Changes to a minibinder against a Mut7-C RNAse domain-containing protein

The target was a Mut7-C RNAse domain-containing protein from Methanomicrobiales.

Target sequence: MPDRLSESRFICDRMFGALCRFLRLLGYDTLNANDLTPGNPKEDSILLIIAKKEDRILLTRDAELARRDPNRVFYLVSERLEDQIRTLIIAGYIKPNLRLTRCSLCNHLLAPASDEALSEFLRENPSIIFNSSPDEEKITWCRNCRKIYWEGSHTRKMREQIHQIYLLGEEGRTSA

Starting binder sequence: MSLRDWLRILDREQEILENLFEAVRLFAEADDRRRRRVLRETFAGYGFDYDYDERTGILSVTVSDLDVGGAPRTFTFRIQ

The two are predicted to dock like this:
């Protein structure tokens, strides 16, 4: 088992695109196999090498791969994202805290969308100062893919739903 | 509402915000003659309400459909 005192890091096989994005929203450093080994017939071997080198858990629907290296590879059978997240909570790999610190599309850490950062993003001229109200949630952006993230009623609703998944995960752990 | 549905909502919000910043960039790049056209054509095309104060350079843009089920959101930019 990886060291659970350290924050978990993952590789999602190509069948787990939505899980990869959601793990990033929860704040976990997560790689997508589609970005690492496009079209390579030795994909599984390459993914295992990367997982060992970078101390990552490989998430897969391939039960045979998981049997070959059960300490490094975690098998997820359900196609439902909620079940996948619940399983990872029960296993102790993640916490259900929507941190919004990583870009869901490219895994880079998000930066505050300050006036200067936004001006660099737009780059043309003149200087454009973005002003959010004091009562609004913070706005962040990914410097790599330039996507903008903000917090509103949708993030409050997401946190509530993730908390309910956490409560069900806690019940399962105490019952086991 | 599934967790996958939230990913779709986030993608839509990102698209709206990208359109907002593109419209503002086009406005900021335009000279005084073309700025009225950008507001009329580009901002209206995206469905953004706006107010521009030429004396202060303050452009306020209101997006009514960004926060699903929430109030319209207003973003303020200082231009030049």
């Amino acid at each position: 088992m990886p060291d659970r005192l350290s924050e978990s890091r993952f590789i999602c096989d190509r069948m787990f695109g939505a899980l990869c994005r959601f793990l990033r929203l929860l704040g976990y450093d997560t790689l997508n196999a589609n970005d690492l080994t496009p079209g390579n017939p030795k994909e599984d071997s390459i993914l295992l090498i990367i997982a060992k080198k970078e101390d990552r858990i490989l998430l897969t629907r391939d039960a045979e791969l998981a049997r070959r290296d059960p300490n490094r590879v975690f098998y997820l059978v359900s196609e439902r994202l909620e079940d996948q997240i619940r399983t990872l909570i029960i296993a102790g790999y993640i916490k259900p805290n929507l941190r919004l610190t990583r870009c869901s599309l490219c895994n880079h850490l998000l930066a505050p969308a300050s006036d200067e950062a936004l001006s660099e993003f737009l780059r043309e001229n003149p200087s454009i100062i973005f002003n959010s109200s004091p009562d609004e949630e913070k706005i962040t952006w990914c410097r790599n893919c330039r996507k903008i993230y903000w917090e509103g009623s949708h993030t409050r609703k997401m946190r509530e739903q993730i908390h309910q998944i956490y409560l069900l995960g806690e019940e399962g752990r105490t019952s086991a | 509402m599934s967790l996958r549905d939230w990913l779709r909502i986030l993608d839509r919000e990102q698209e709206i915000l990208e359109n907002l910043f593109e419209a503002v960039r086009l406005f900021a790049e335009a000279d005084d003659r073309r700025r009225r056209r950008v507001l009329r054509e580009t901002f209206a095309g995206y469905g953004f309400d706006y107010d521009y104060d030429e004396r202060t350079g303050i452009l306020s843009v209101t997006v009514s459909d960004l926060d699903v089920g929430g109030a319209p959101r207003t973003f303020t930019f200082r231009i030049q």

All structures and outcomes here were computed by structure prediction, and none was confirmed by experiment.

The first mutant combined p.Glu13Gln and p.Gln14Met in the binder's first helix. Glu13 had hydrogen-bonded to target Trp150 and His154, while Gln14 lay against target Lys147 and hydrogen-bonded to Tyr149. When the pair was modeled, the complex was stabilized, and this mutant became the parent, the design on which further changes were made. Gln13 kept the bond to His154 but not the one to Trp150. Met14 gave up the Tyr149 bond, stayed against both neighbors and also reached target Leu105. A flexible nonpolar side chain may suit that patch, though neither change was tested alone.

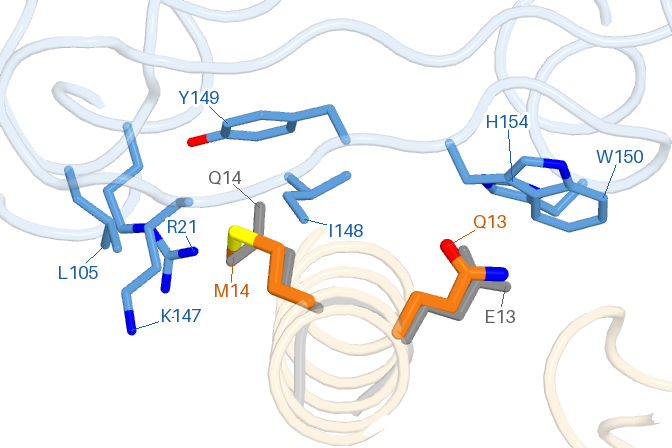
Close-up of p.Glu13Gln and p.Gln14Met, with old side chains in gray, new ones in orange and target residues, including Leu105, Tyr149, Trp150 and His154, in blue. Here and below, any dashes link polar atoms that lie close in one sampled model; the description keeps to bonds found in a majority of the models.

The change p.Glu29Lys reversed a charge farther along the helix, where Glu29 had only grazed target Asn125. The binder bearing it performed like the parent in the prediction, and the parent was kept. Lys29 found no lasting partner on the target, which suggested that this position contributed little with either charge.

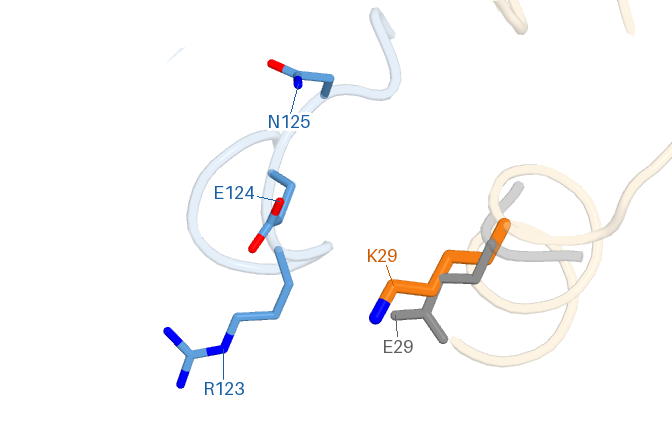
Close-up of p.Glu29Lys with target Arg123, Glu124 and Asn125.

The next mutant carried p.Gly69Asp, in a binder loop where Gly69 had made no consistent contact with the target. The change was expected to raise affinity and was carried forward. Asp69 itself only brushed target Ser153, but its neighbors shifted. Binder Asp67 traded packing against target Trp150 for a hydrogen bond to it, and binder Val68 settled against target His154 and Lys157. Replacing a flexible glycine may have favored a loop shape that fitted this surface.

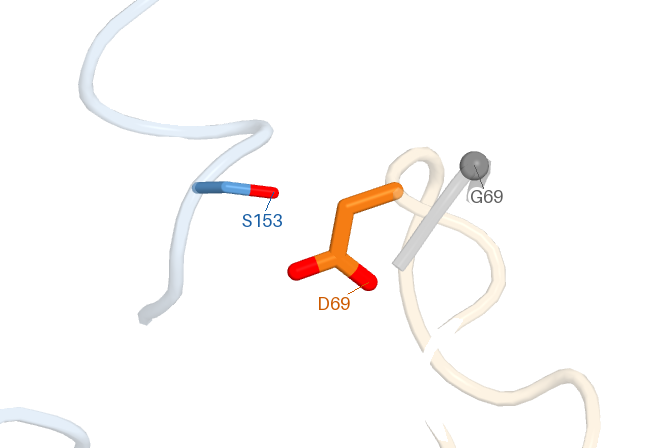
Close-up of p.Gly69Asp with target Ser153.

The changes p.Leu66Glu, in the same loop, and p.Thr74Val, in the binder's third strand, were made together. Leu66 had rested on target Trp150, whereas Thr74 had no regular partner. By the prediction, this mutant might well bind far less tightly than the parent, and it was dropped. Glu66 made no lasting contact, Val74 only skimmed target Glu137, and binder Asp67 lost its hydrogen bonds to target Trp150 and the Ser153 backbone. Putting a charge where leucine had covered an aromatic ring was the likelier cause, although a share for Val74 could not be excluded.

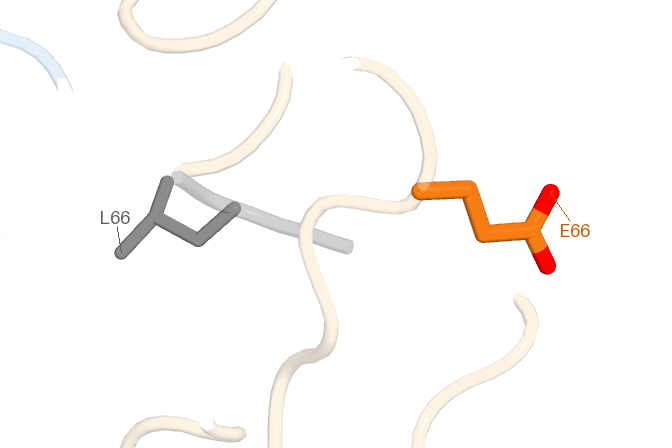
Close-up of p.Leu66Glu, with the old binder laid onto the new pose and no target residue near enough to be drawn.

Another mutant paired p.Leu3Val, early in the helix, with p.Asp67Glu in the loop. Leu3 had nestled among target Phe22, Leu81, Glu82, Gln161 and Ile165, and Asp67 had hydrogen-bonded to target Trp150, Ser153 and His154. When these changes were modeled, the complex was destabilized, so the parent stayed. Val3 picked up target Ile85 but no longer reached Gln161 or Ile165, and Glu67 kept hydrogen bonds only to Ser153. Both changes preserved chemistry while altering length, so reach probably mattered at one or both sites.

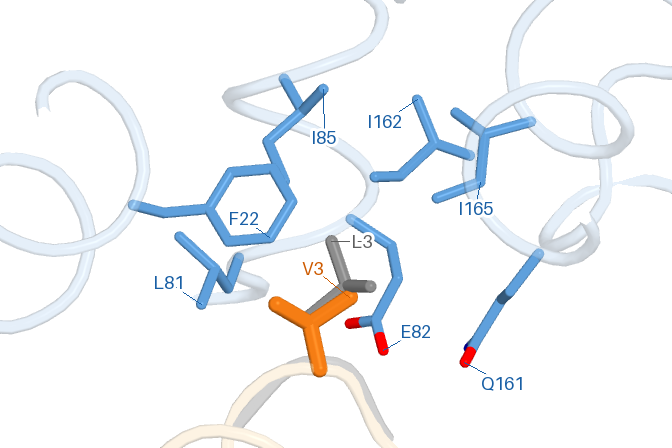
Close-up of p.Leu3Val with target Phe22, Leu81, Glu82, Ile85, Gln161, Ile162 and Ile165.

The loop next received p.Asp67His and p.Val68Asn. Asp67 had bonded to target Trp150, Ser153 and His154, and Val68 had leaned on target His154 and Lys157. The binder bearing both changes was predicted to underperform the parent and was set aside. His67 lay against His154 without any of the former hydrogen bonds, Asn68 had no stable contact, and binder Phe75 left target Ile139. The loss could have come from removing a compact hydrogen-bond acceptor, its nonpolar neighbor, or both.

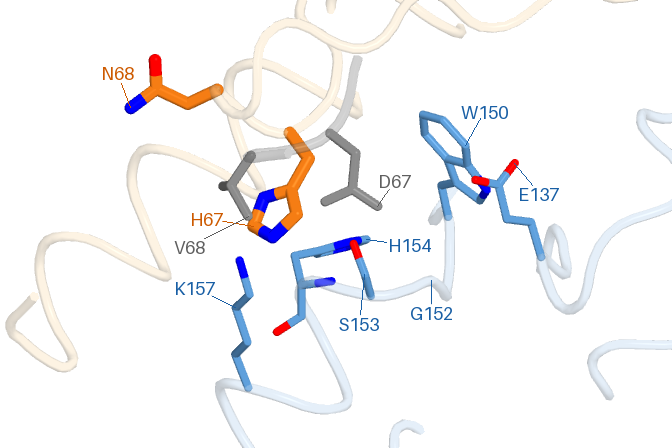
Close-up of p.Asp67His and p.Val68Asn with target Trp150, Ser153, His154 and Lys157 among the residues drawn.

The helix change p.Trp6Asp came with the strand change p.Arg78Lys. Trp6 had lain across target His154, Lys157 and Met158 and hydrogen-bonded to Gln161, while Arg78 had touched target Ile129 and paired with its backbone. Together the changes were expected to raise affinity, and the mutant became the parent. Asp6 hydrogen-bonded to both His154 and Gln161, and Lys78 kept only the backbone pairing. Binder Ile9 and Leu10 now met His154, which Gln13 released, and binder Leu3 reached target Ile162. A smaller residue at position 6 may have let the helix sit closer, but this mutant did not separate the two changes.

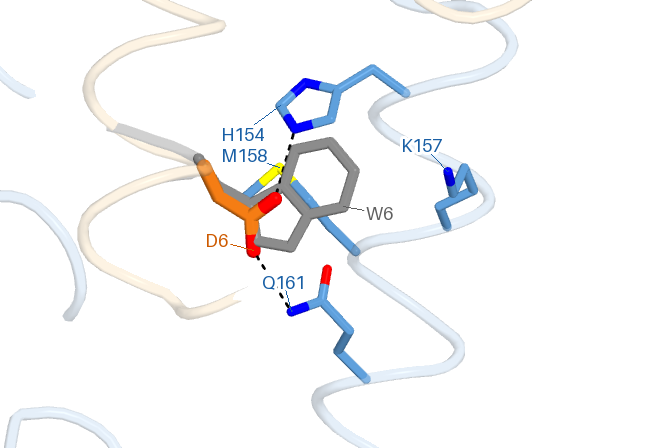
Close-up of p.Trp6Asp with target His154, Lys157, Met158 and Gln161.

The change p.Leu7Arg replaced a helix residue that had fitted against target Ala18, Arg21 and Phe22. Taken alone, this variant was predicted to bind much less tightly than the parent, and it was dropped. Arg7 kept contact only with Arg21, bringing two positive charges together, and binder Leu10 came away from target Leu25 and His154. Charge repulsion and the loss of nonpolar packing probably both contributed.

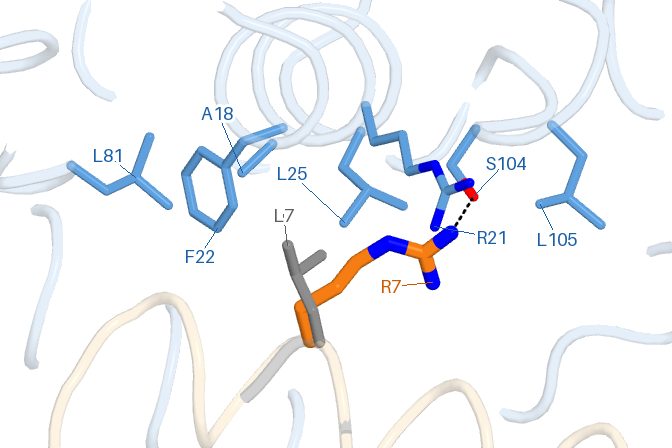
Close-up of p.Leu7Arg with target residues including Ala18, Arg21, Phe22 and Leu25.

The third strand then took p.Arg73Thr and p.Lys78Ile. Arg73 had formed a salt bridge with target Glu137 and lain against Trp150, and Lys78 had paired with the backbone of target Ile129. Modeling the two changes gave a less stable complex, and the parent was retained. Ile78 preserved the backbone bond, but Thr73 scarcely reached either former partner. That pointed to the loss of the long, positive arginine as the likelier cause, without isolating it.

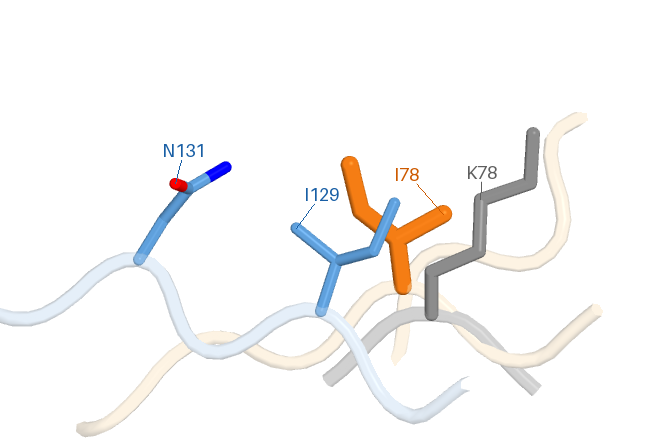
Close-up of p.Lys78Ile with target Ile129 and Asn131.

The mutant p.Arg25Phe altered a helix position that had rested against Asn125 in a target loop. This binder underperformed the parent in the prediction and was not kept. Phe25 lay against target Leu122 and Glu124 instead, while binder Met14 lost target Leu105 and binder Leu3 lost target Ile162. New hydrogen bonds also appeared elsewhere, so the contacts did not clearly explain the result.

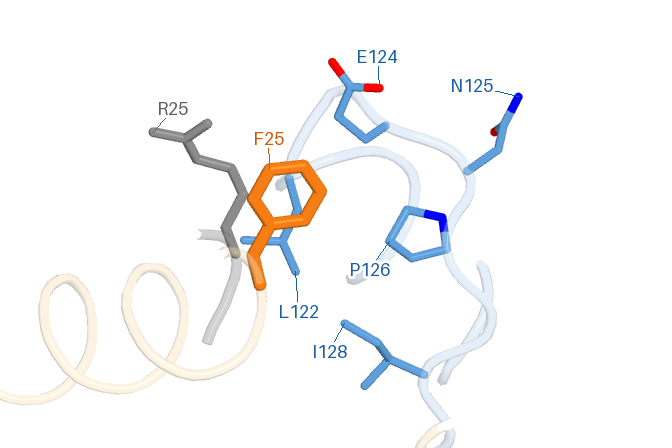
Close-up of p.Arg25Phe with target Leu122, Glu124, Asn125, Pro126 and Ile128.

The change p.Asp11Phe fell in the helix, where Asp11 had formed a salt bridge with target Arg21. It was expected to lower affinity, and the parent stayed. Phe11 lay against Arg21 and target Leu105, but the salt bridge was gone and binder Leu7 no longer touched Arg21. The added nonpolar contact apparently did not repay the loss of the charge pair.

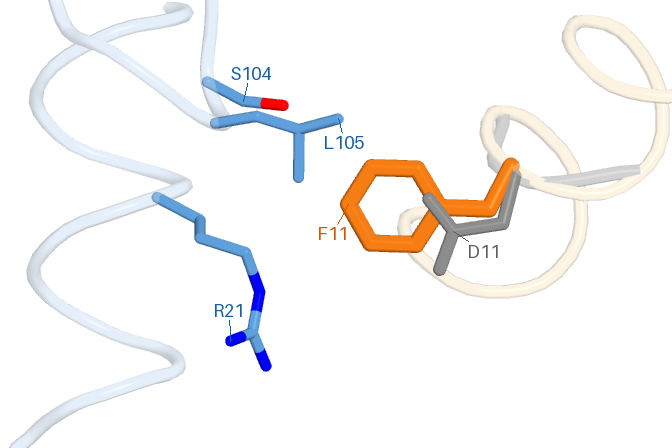
Close-up of p.Asp11Phe with target Arg21, Ser104 and Leu105.

The next mutant combined p.Asp6Tyr and p.Glu29Gln. Asp6 had hydrogen-bonded to target His154 and Gln161, and in this parent Glu29 sat near the like-charged target Glu124. Going by the model, the mutant might well bind less tightly than the parent, and it was set aside. Tyr6 touched target His154 and Met158 without either hydrogen bond, while Gln29 only grazed target Arg123 and Glu124. Since lysine at position 29 had made little difference earlier, the tyrosine seemed the likelier cause.

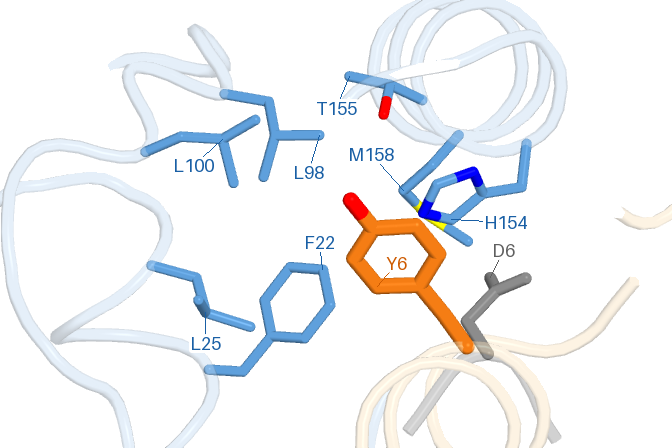
Close-up of p.Asp6Tyr with target residues including Phe22, Leu25, His154 and Met158.

The change p.Phe77Ile lay in the third strand, where Phe77 had contacted target Ile128 and Phe130. When it was modeled, the stability of the complex was essentially unaffected, and the parent was kept. Ile77 held on to Ile128 but not Phe130. The ring thus seemed dispensable, perhaps because isoleucine is also nonpolar and sits well in a strand.

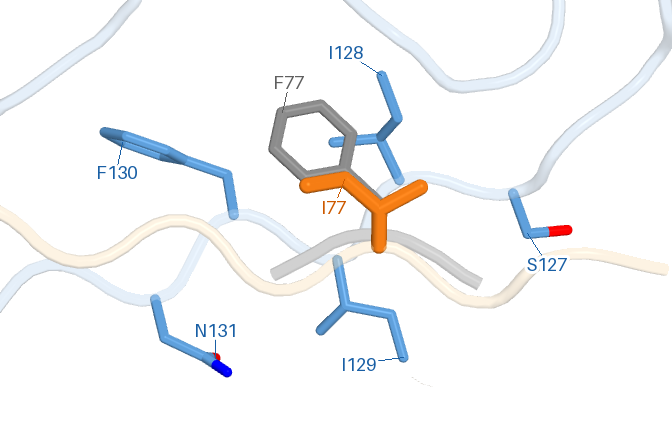
Close-up of p.Phe77Ile with target residues Ser127 through Asn131.

The helix then took p.Asp6Phe and p.Gln13Val. Asp6 had bonded to target His154 and Gln161, and Gln13 had rested on target Trp150. The binder bearing the pair was predicted to do worse than the parent and was dropped. Val13 still met Trp150. Phe6 lay among target Phe22, Leu98, His154, Thr155 and Met158 but made no hydrogen bonds, while binder Leu3 lost target Gln161 and Ile162, and binder Leu10 lost His154. A bulky ring at position 6 may have unsettled its neighbors, although Val13 could also have contributed.

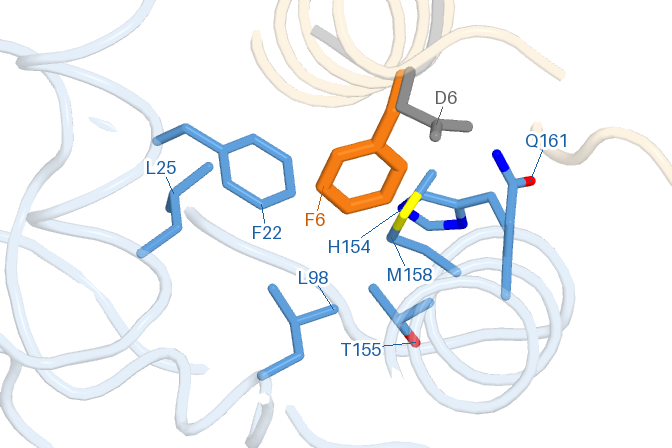
Close-up of p.Asp6Phe with target residues including Phe22, Leu98, His154, Met158 and Gln161.

The changes p.Glu18Asp and p.Lys78Arg were made together. In the helix, Glu18 had lain along target Lys147 and formed a salt bridge with it, while Lys78 had paired with the target Ile129 backbone. The changes were expected to leave affinity intact, and the parent remained. Asp18 kept the salt bridge, and Arg78 touched Ile129 without the backbone bond. Unless opposing effects canceled, both positions tolerated a swap of like charge, which also hinted that Asp6 had mattered more than Lys78 in their earlier joint gain.

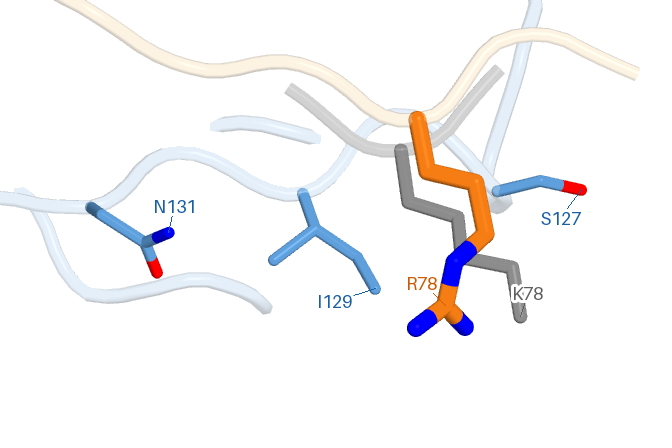
Close-up of p.Lys78Arg with target Ser127, Ile129 and Asn131.

Another helix mutant carried p.Asp11Glu and p.Met14Leu. Asp11 had formed the salt bridge with target Arg21, and Met14 had spanned target Leu105, Lys147 and Tyr149. As computed, this variant might well bind far less tightly than the parent, and it was not kept. Glu11 retained the salt bridge, but Leu14 touched only Tyr149. Branched leucine may have lacked the reach of methionine, though the longer acid at position 11 could also have shifted the helix.

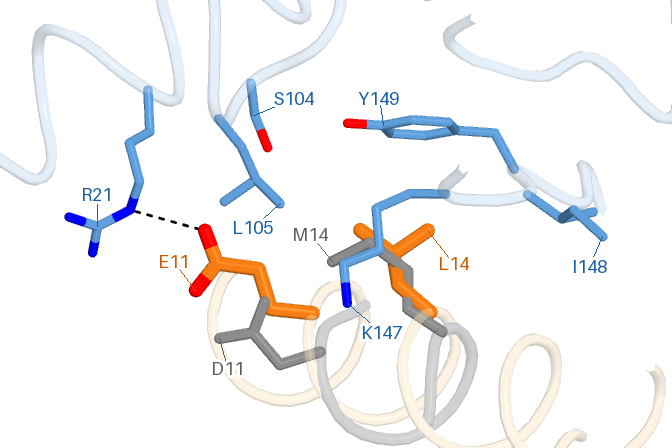
Close-up of p.Asp11Glu and p.Met14Leu with target residues including Arg21, Leu105, Lys147 and Tyr149.

The best design overall was the parent established by the seventh mutant, carrying p.Trp6Asp, p.Glu13Gln, p.Gln14Met, p.Gly69Asp and p.Arg78Lys. It was predicted to be far better than the starting binder, and its interface was modeled with confidence.

Final binder sequence: MSLRDDLRILDRQMEILENLFEAVRLFAEADDRRRRRVLRETFAGYGFDYDYDERTGILSVTVSDLDVDGAPRTFTFKIQ

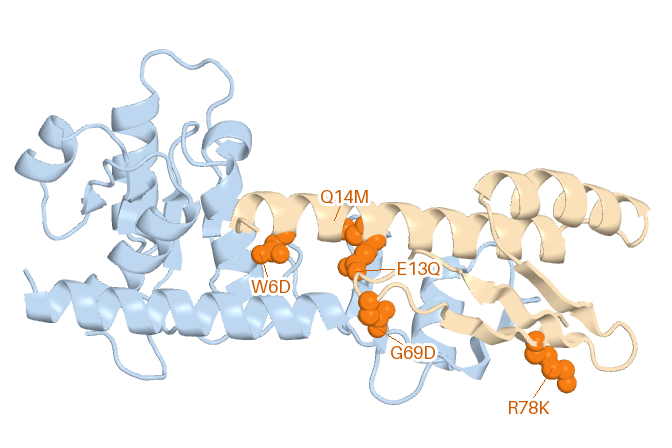
The whole final complex, with the target in pale blue, the binder in pale orange and the side chains that differ from the start as orange spheres.

Against this target, the predictions favored a helix with a nonpolar face: binder Leu3, Leu7 and Leu10 on the surface formed by target Phe22, Leu25, Leu81 and Met158, and a long, flexible Met14 reaching from target Leu105 to Tyr149. Beside that face they favored acids at binder positions 11 and 18, opposite target Arg21 and Lys147, and a small hydrogen-bond acceptor at position 6, facing target His154 and Gln161. Around target Trp150 and Ser153, they favored a binder loop with nonpolar Leu66 and Val68, a short acid at 67 and aspartate over glycine at 69, followed by Arg73 paired with target Glu137. The binder's third strand ran backbone to backbone with target Ile129 and Asn131, and positions 77 and 78 on it tolerated similar residues, while helix position 29 tolerated even a charge reversal.

The predictions disfavored a positive charge at binder position 7 and phenylalanine at 11 or 25, each tested alone. On the less certain evidence of paired changes, they also disfavored an acid at 66, aromatic rings at 6, shorter side chains at 3, 14 or 73, and larger ones at 67.